# Designing a minibinder for adenylyl-sulfate kinase

The target is adenylyl-sulfate kinase from a Cytophagales bacterium.

Target sequence: MILWIAGQSKSGKTTLAKEFIKRIPDAVHLDGDRMRDTINKDLGLSQSDREENCWRIARLASELESQGKDVIVSVIAPYRELRWDIKRTIDCNFIILQGGMEHPDYPFEYDECACHSSSRNCAN

Starting binder: QKSFLKSPKFRRIFEEALDFLEELFEKFFEKNGDDFDDDFYDFLYEILVQLVESLSGKPLSPEEKRELYKKFRGYISKLLKRYRKRRQ

Here is the predicted structure of the unmutated complex.
């Protein structure tokens, strides 16, 4: 199982992730800030770097799941299309928390139409 | 006021949320058996609310939350019965 908790900075992602960890034995927590301090230290804050950070974490989560681990991800993941592509690639569930602190350079794109099916066109 | 929770859109969202909720329940049941406290059921219900709001893109009203809670209780009762039979 992979659960991705997304939302703005200070929306409560890490707090909710810890509640899941308490209740799911042996679950692995992949936290965005910790990944940026460790395996993703080379990444900056550009849109392409934020997308790369999310994709590296998504691929790591998929590998851990293939080894029988449950994975809880707490990463902002502000772009709607990015979350869509990740969900289609690694078959994870998203919880998108409301609130927190909006960043002027990468405003958070909430799911407006609940489009999570590959057959649904949300371009309009 | 109850039309959204009876809509085809809500039904699809609710089914997806319940699939994930059952996955969580199974993992917890494997660890603890059927010895669940009220804090665990409160957590599962809050996760269901978060999933439905995330998938629909908007918050539920207090009345919608009360109706969702009734659906949750019906579902959890059936799920518990199924999992207890698996242990026998």
């Amino acid at each position: 199982m992979i659960l991705w908790i997304a939302g703005q900075s200070k929306s409560g992602k890490t707090t909710l992730a810890k509640e899941f960890i308490k209740r799911i034995p042996d679950a692995v927590h992949l936290d965005g800030d910790r990944m940026r301090d460790t395996i993703n230290k080379d990444l900056g804050l550009s849109q392409s770097d934020r997308e790369e950070n999310c994709w590296r974490i998504a691929r790591l989560a998929s590998e851990l799941e293939s080894q029988g681990k449950d994975v809880i991800v707490s990463v902002i993941a502000p772009y709607r299309e990015l979350r869509w592509d990740i969900k289609r690639t690694i078959d994870c569930n998203f919880i998108i928390l409301q609130g927190g602190m909006e960043h002027p350079d990468y405003p958070f794109e909430y799911d407006e139409c609940a489009c999570h099916s590959s057959s649904r066109n949300c371009a309009n | 006021q109850k039309s959204f929770l009876k809509s085809p859109k809500f039904r699809r969202i609710f089914e997806e949320a319940l699939d994930f909720l059952e996955e969580l329940f199974e993992k917890f049941f494997e660890k603890n058996g059927d010895d669940f406290d009220d804090d665990f059921y409160d957590f599962l219900y809050e996760i269901l609310v978060q999933l439905v709001e995330s998938l629909s893109g908007k918050p539920l009203s207090p009345e919608e939350k009360r109706e969702l809670y009734k659906k949750f209780r019906g579902y959890i009762s059936k799920l518990l019965k199924r999992y207890r039979k698996r242990r026998q």

All structures and outcomes here are computed predictions, plausible but unconfirmed by measurement.

## Round 1: E16→N and K27→E

Binder E16 has no steady target contact, while K27 rests on target M1 and forms a salt bridge with D70. Would you expect E16→N and K27→E to help engagement?

Result: No, they should hinder it severely. No reliable pose emerges, plausibly because glutamate repels target D70.

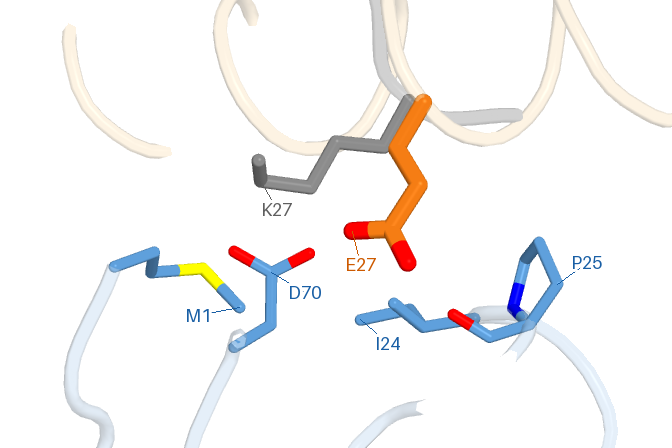
K27→E overlaid on the earlier pose, old side chain gray and new orange, with target M1, I24, P25 and D70 in blue. Each close-up shows one of several predicted models, with close polar atoms joined by dashes; the text follows the consensus of the predictions, so the two can differ.

## Round 2: S56→L and G57→D

Binder S56 grazes target E112, and the binder's loop residue G57 has no lasting partner. Would I regret ordering S56→L with G57→D?

Result: Probably; predicted binding gets worse. Binder L56 loses the contact, and D57 meets target D111, where like charges may repel.

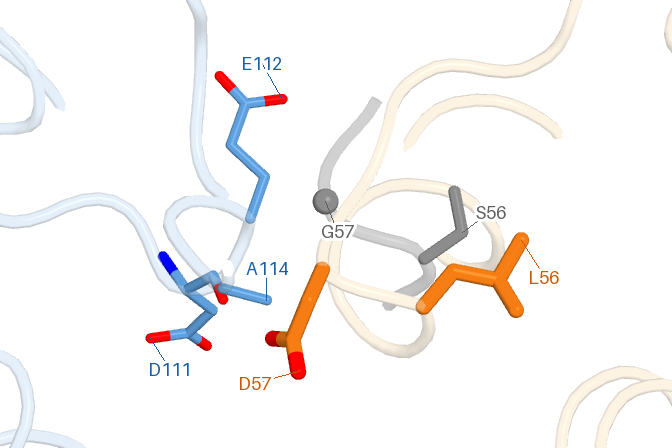
S56→L and G57→D with target D111, E112 and A114.

## Round 3: F28→I and S56→A

Binder F28, in helix 1, lies against target R23; binder S56 brushes target E112. Tighter or looser binding after F28→I and S56→A?

Result: Tighter, as modelled, so this becomes the working design. Binder I28 reaches target R23 and I24, while A56 skims E112 and C113. Binder F20, L24 and Q50 gain target F20, I24 and I95, respectively. Smaller side chains may let the helices settle closer, though neither change is isolated.

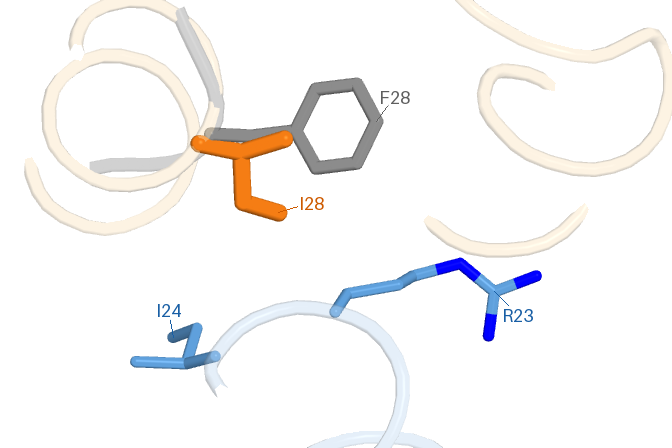
F28→I with target R23 and I24.

## Round 4: L24→M and K31→I

In helix 1, binder L24 touches target F20 and I24, and binder K31 forms a salt bridge with target D26. Weaker or stronger with L24→M and K31→I?

Result: Weaker, by prediction. Binder M24 keeps only target F20, I31 picks up target I24, and Q50 shifts from target I95 to L97. The new packing may not repay the lost salt bridge.

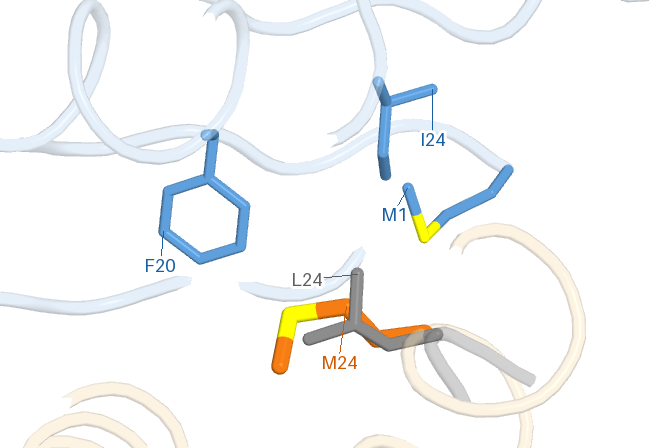
L24→M with target M1, F20 and I24.

## Round 5: K27→E and F43→L

Binder K27 contacts target M1, I24 and D70; binder F43, in helix 2, covers target E19, F20 and R23. Should K27→E and F43→L help engagement?

Result: No, they should greatly hinder it. The binder's placement becomes uncertain; charge reversal, loss of the ring or both could be responsible.

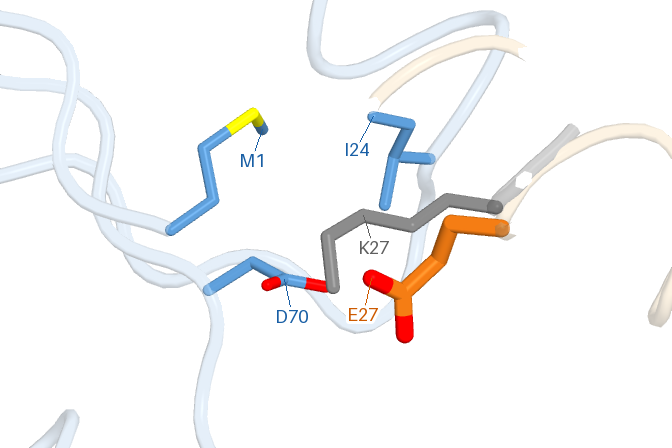
K27→E overlaid on the earlier pose, with target M1, I24 and D70.

## Round 6: L51→K and S54→K

Binder L51 and S54, in helix 2, sit on target I95, and S54 hydrogen-bonds to the target's I96 backbone. Would I regret ordering lysine at both?

Result: Probably; predicted binding is far worse, with no dependable pose. Long, charged side chains likely suit this hydrophobic strand poorly.

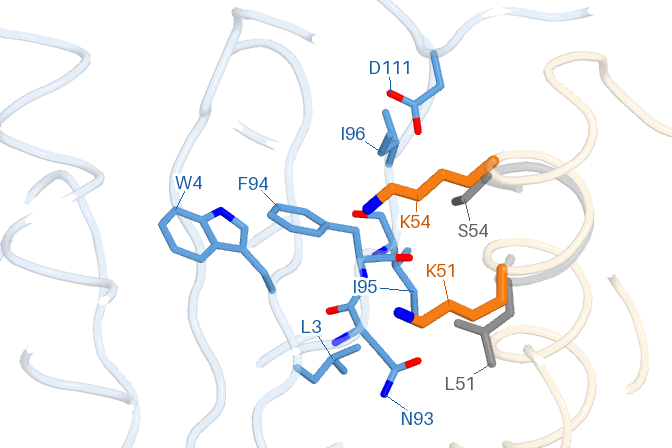
L51→K and S54→K overlaid on the earlier pose, with target residues including F94, I95 and I96.

## Round 7: E16→D and L51→W

In the working design, binder E16 forms a salt bridge with target K87, and L51 leans on target I95. Tighter or looser after E16→D and L51→W?

Result: Much looser, the model suggests, and it finds no convincing pose. Aspartate may fall short of target K87, or tryptophan may crowd I95.

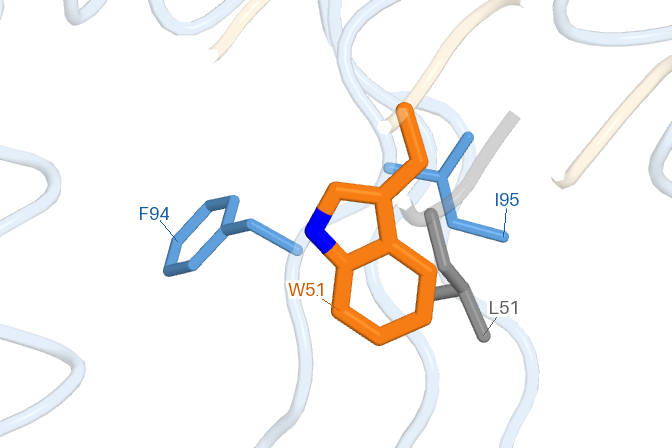
L51→W with target F94 and I95.

## Round 8: K9→R and F43→L

Binder K9, in helix 1, just reaches target C113 and A114; binder F43 contacts target E19, F20 and R23. Weaker or stronger with K9→R and F43→L?

Result: Predicted to be far weaker, with no settled pose. Since K9→R keeps the charge at a marginal contact, F43→L is the likelier cause.

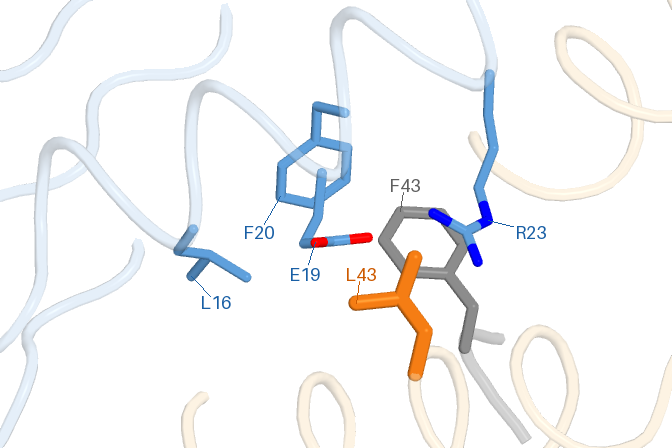
F43→L with target L16, E19, F20 and R23.

## Round 9: F43→M and S54→T

Binder F43 lies on the target helix bearing F20, while binder S54 holds target I95 and I96. Would you expect F43→M and S54→T to aid engagement?

Result: No, it should suffer badly, and the pose is unresolved. Flexible methionine may replace a flat ring poorly, though this round cannot separate the changes.

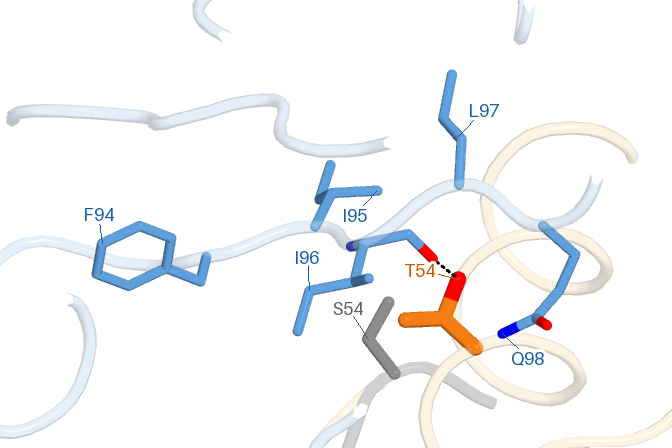
S54→T with target F94, I95, I96, L97 and Q98.

## Round 10: F20→L and F40→T

The binder's own F20, in helix 1, touches target M1, L3, F20 and N93; binder F40 grazes target R23. Would I regret ordering F20→L with F40→T?

Result: Not really; predicted binding is about the same, and the working design stays. Binder L20 keeps only target N93, and T40 still grazes R23. Binder L24 trades target I24 for M1, and Q50 loses target I95. The contacts don't explain why these losses cost so little.

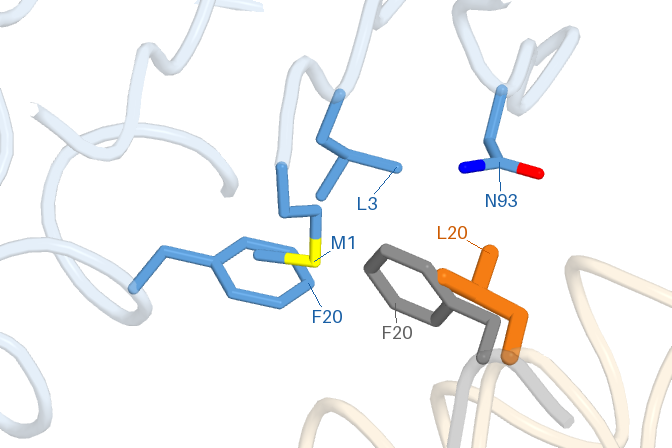
F20→L with target M1, L3, F20 and N93.

## Round 11: F20→I and F43→I

Binder F20 spans target M1, L3, F20 and N93; binder F43 spans target E19, F20 and R23. Tighter or looser with isoleucine at both?

Result: Far looser, by prediction, without a trustworthy pose. Position 20 has tolerated losing its ring, so suspicion leans toward F43→I, although isoleucine's branching could hurt at either site.

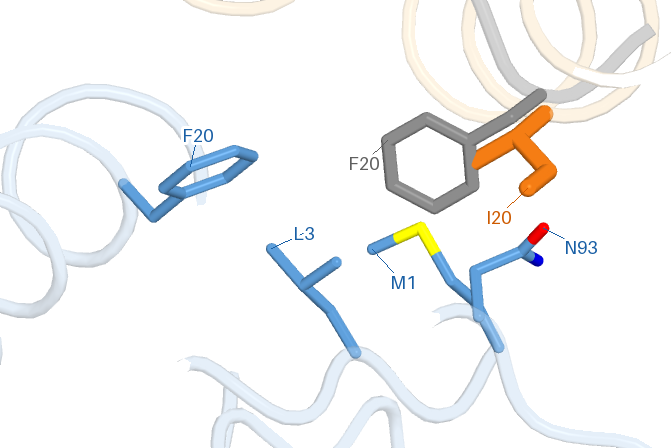
F20→I overlaid on the earlier pose, with target M1, L3, F20 and N93.

## Round 12: F43→A and G57→L

Binder F43 rests on target E19, F20 and R23; binder G57 lightly touches target D111 and C113. Weaker or stronger with F43→A and G57→L?

Result: Much weaker in the model, which cannot place the binder reliably. Alanine probably leaves a gap, and leucine may strain the loop.

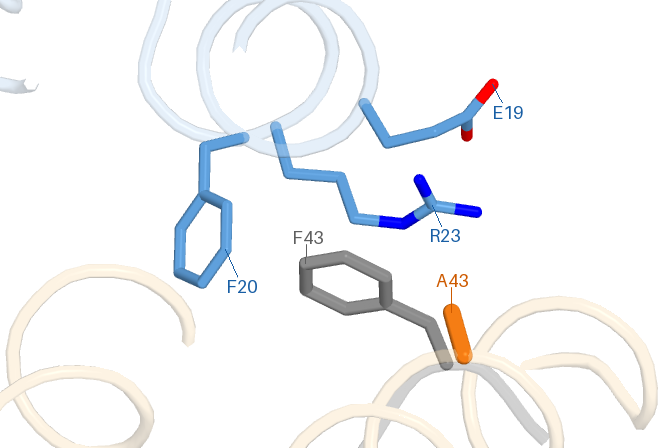
F43→A overlaid on the earlier pose, with target E19, F20 and R23.

## Round 13: S54→T and L68→I

Binder S54 touches target I95 and hydrogen-bonds to the I96 backbone; binder L68, in helix 3, has no steady target contact. Should S54→T and L68→I help engagement?

Result: Yes, they should, and both join the working design. Binder T54 keeps the hydrogen bond and nestles against target F94, I95 and I96. Binder I68 stays off the interface, and binder F20 loses target F20. Threonine's extra methyl plausibly improves packing, though I68 could contribute indirectly. This also points to F43→M as the trouble in round 9.

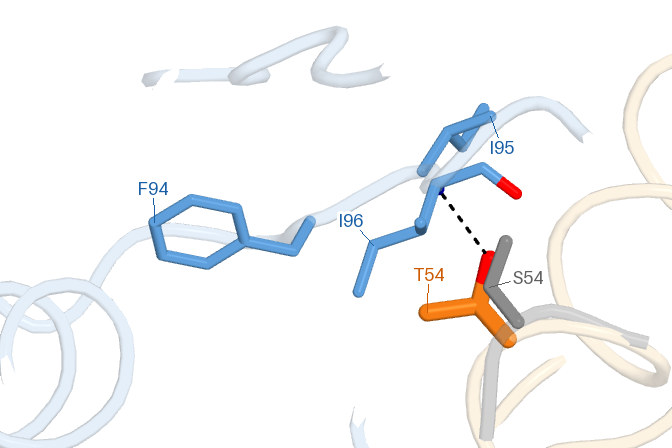
S54→T with target F94, I95 and I96.

## Round 14: E23→D and T54→N

Binder E23, in helix 1, touches target M1; binder T54 fits against target F94, I95 and I96. Would I regret ordering E23→D with T54→N?

Result: Probably; computed binding worsens. Binder D23 loses target M1, and N54 keeps the hydrogen bond but touches only target I96. Lost packing at either site could explain it.

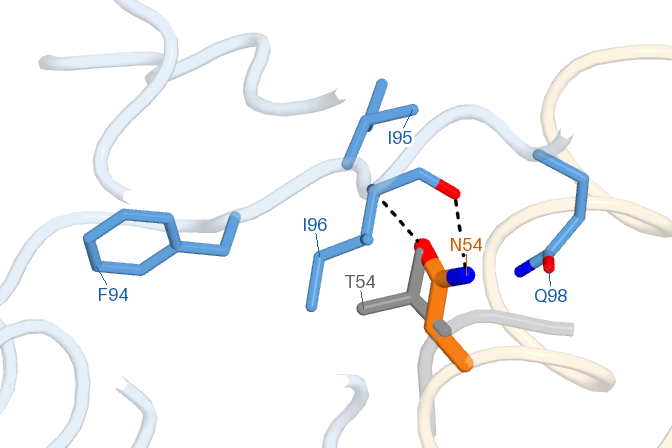
T54→N with target F94, I95, I96 and Q98.

## Round 15: D39→N and F43→M

Binder D39, in helix 2, brushes target R23; binder F43 covers target E19, F20 and R23. Tighter or looser after D39→N and F43→M?

Result: Much looser, as modelled. Binder M43 misses target F20, and binder I47, Q50 and T54 lose target L16, I95 and F94, respectively. Binder N32 gains a hydrogen bond to the target's R23 backbone, apparently too little compensation. The ring may help seat all of helix 2.

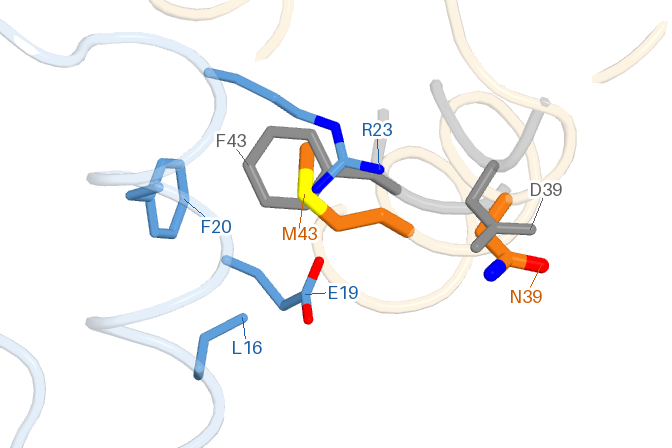
D39→N and F43→M with target L16, E19, F20 and R23.

## Round 16: L24→V and F43→L

Binder L24 and F43 share target F20, and F43 also meets target E19 and R23. Weaker or stronger with L24→V and F43→L?

Result: Far weaker, by prediction. Binder V24 retains target F20, but L43 loses it. Binder I47 loses target L16 and I95, and T54 also loses I95, although binder N32 again bonds to the target's R23 backbone. Leucine, like methionine, seems unable to fill the ring's place.

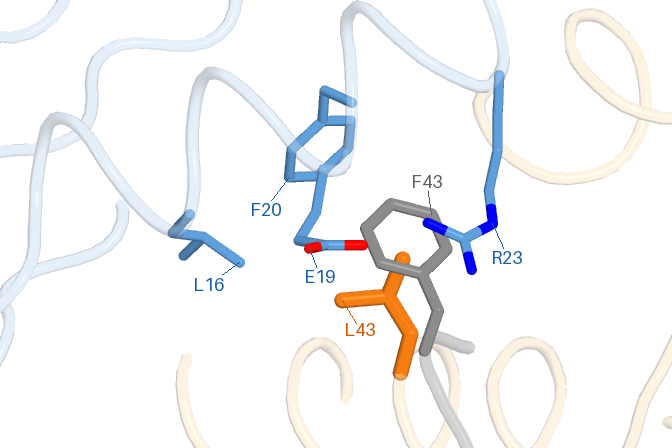
F43→L with target L16, E19, F20 and R23.

## Round 17: F40→D and I47→V

In helix 2, binder F40 skims target R23, and binder I47 contacts target L16 and I95. Would you expect F40→D and I47→V to help engagement?

Result: Yes, they should, and both enter the working design. Binder D40 takes over a salt bridge to target R23 from binder D37. Binder V47 settles on target F20, while I28 loses target I24. A better-placed charge, a snugger fit or both may account for the gain.

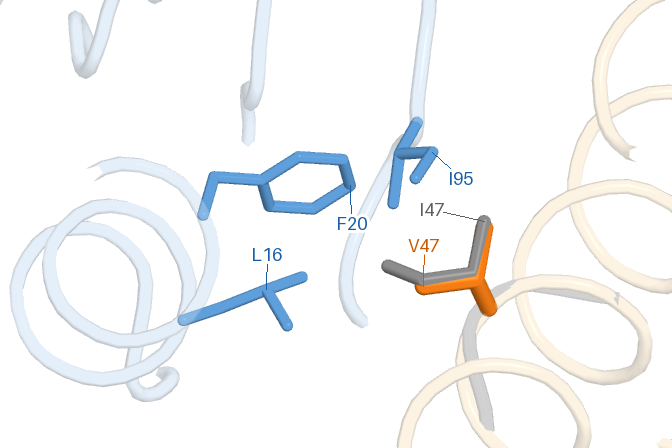
I47→V with target L16, F20 and I95.

## Round 18: K27→G and F43→Y

Binder K27 touches target M1 and I24 and pairs with D70; binder F43 lies over target E19, F20 and R23. Would I regret ordering K27→G with F43→Y?

Result: Probably; predicted binding falls sharply, leaving no credible pose. Glycine removes the salt bridge and may loosen helix 1, while tyrosine's hydroxyl may not fit.

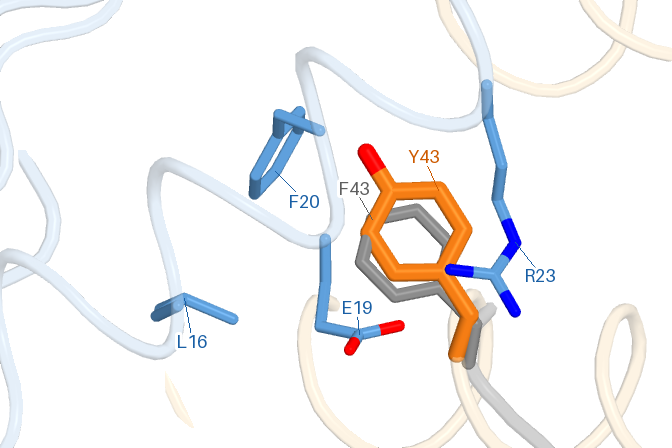
F43→Y overlaid on the earlier pose, with target L16, E19, F20 and R23.

## Round 19: F20→L and F43→R

Binder F20 contacts target M1, L3 and N93; binder F43 contacts target E19, F20 and R23. Tighter or looser after F20→L and F43→R?

Result: Expected to be far looser, with no clear pose. F20→L is tolerated in round 10, so the likelier problem is arginine's charge beside target F20 and R23.

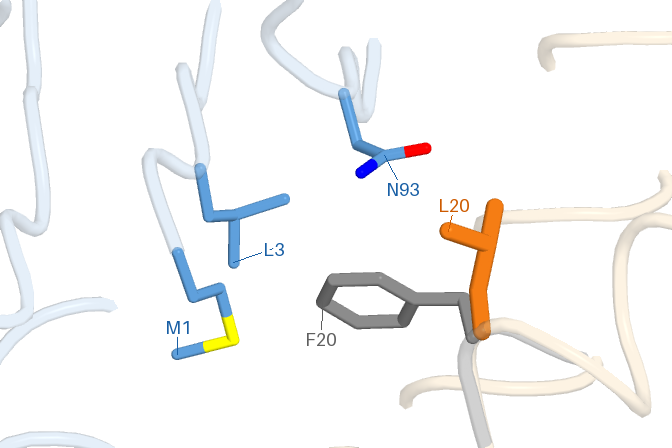
F20→L overlaid on the earlier pose, with target M1, L3 and N93.

## Which design comes out best?

The working design from round 17 carries F28→I, F40→D, I47→V, S54→T, S56→A and L68→I. It is predicted to bind far better than the start, with a confidently modelled interface.

Final binder: QKSFLKSPKFRRIFEEALDFLEELFEKIFEKNGDDFDDDDYDFLYEVLVQLVETLAGKPLSPEEKREIYKKFRGYISKLLKRYRKRRQ

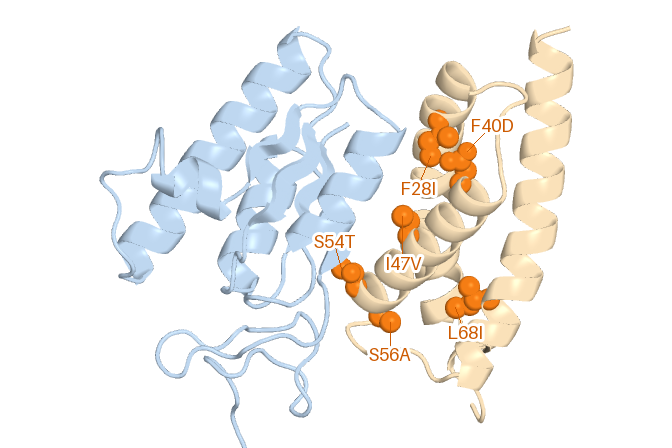
The final complex, target pale blue and binder pale orange, with side chains that differ from the start as orange spheres.

## What does this target want from a binder?

Most consistently, the predictions favor phenylalanine at binder position 43, against target E19, F20 and R23. Designs with leucine, methionine, isoleucine, alanine, tyrosine or arginine there all fare far worse, though each carries a second change. Nearby, they favor the aliphatic binder residues L24, I28 and V47.

Along the target strand, they favor binder L51 on target I95 and threonine at binder position 54, which combines packing with a hydrogen bond to the target's I96 backbone. Binder F20 and E23 cover target M1, although position 20 accepts leucine in one pairing.

Around this hydrophobic center, they favor complementary charges: binder K27, K31 and D40 opposite target D70, D26 and R23, respectively. As far as paired changes can show, the things to avoid in the binder are replacing F43, giving up those lysines, putting lysine or tryptophan against the strand, and placing an acid beside target D111.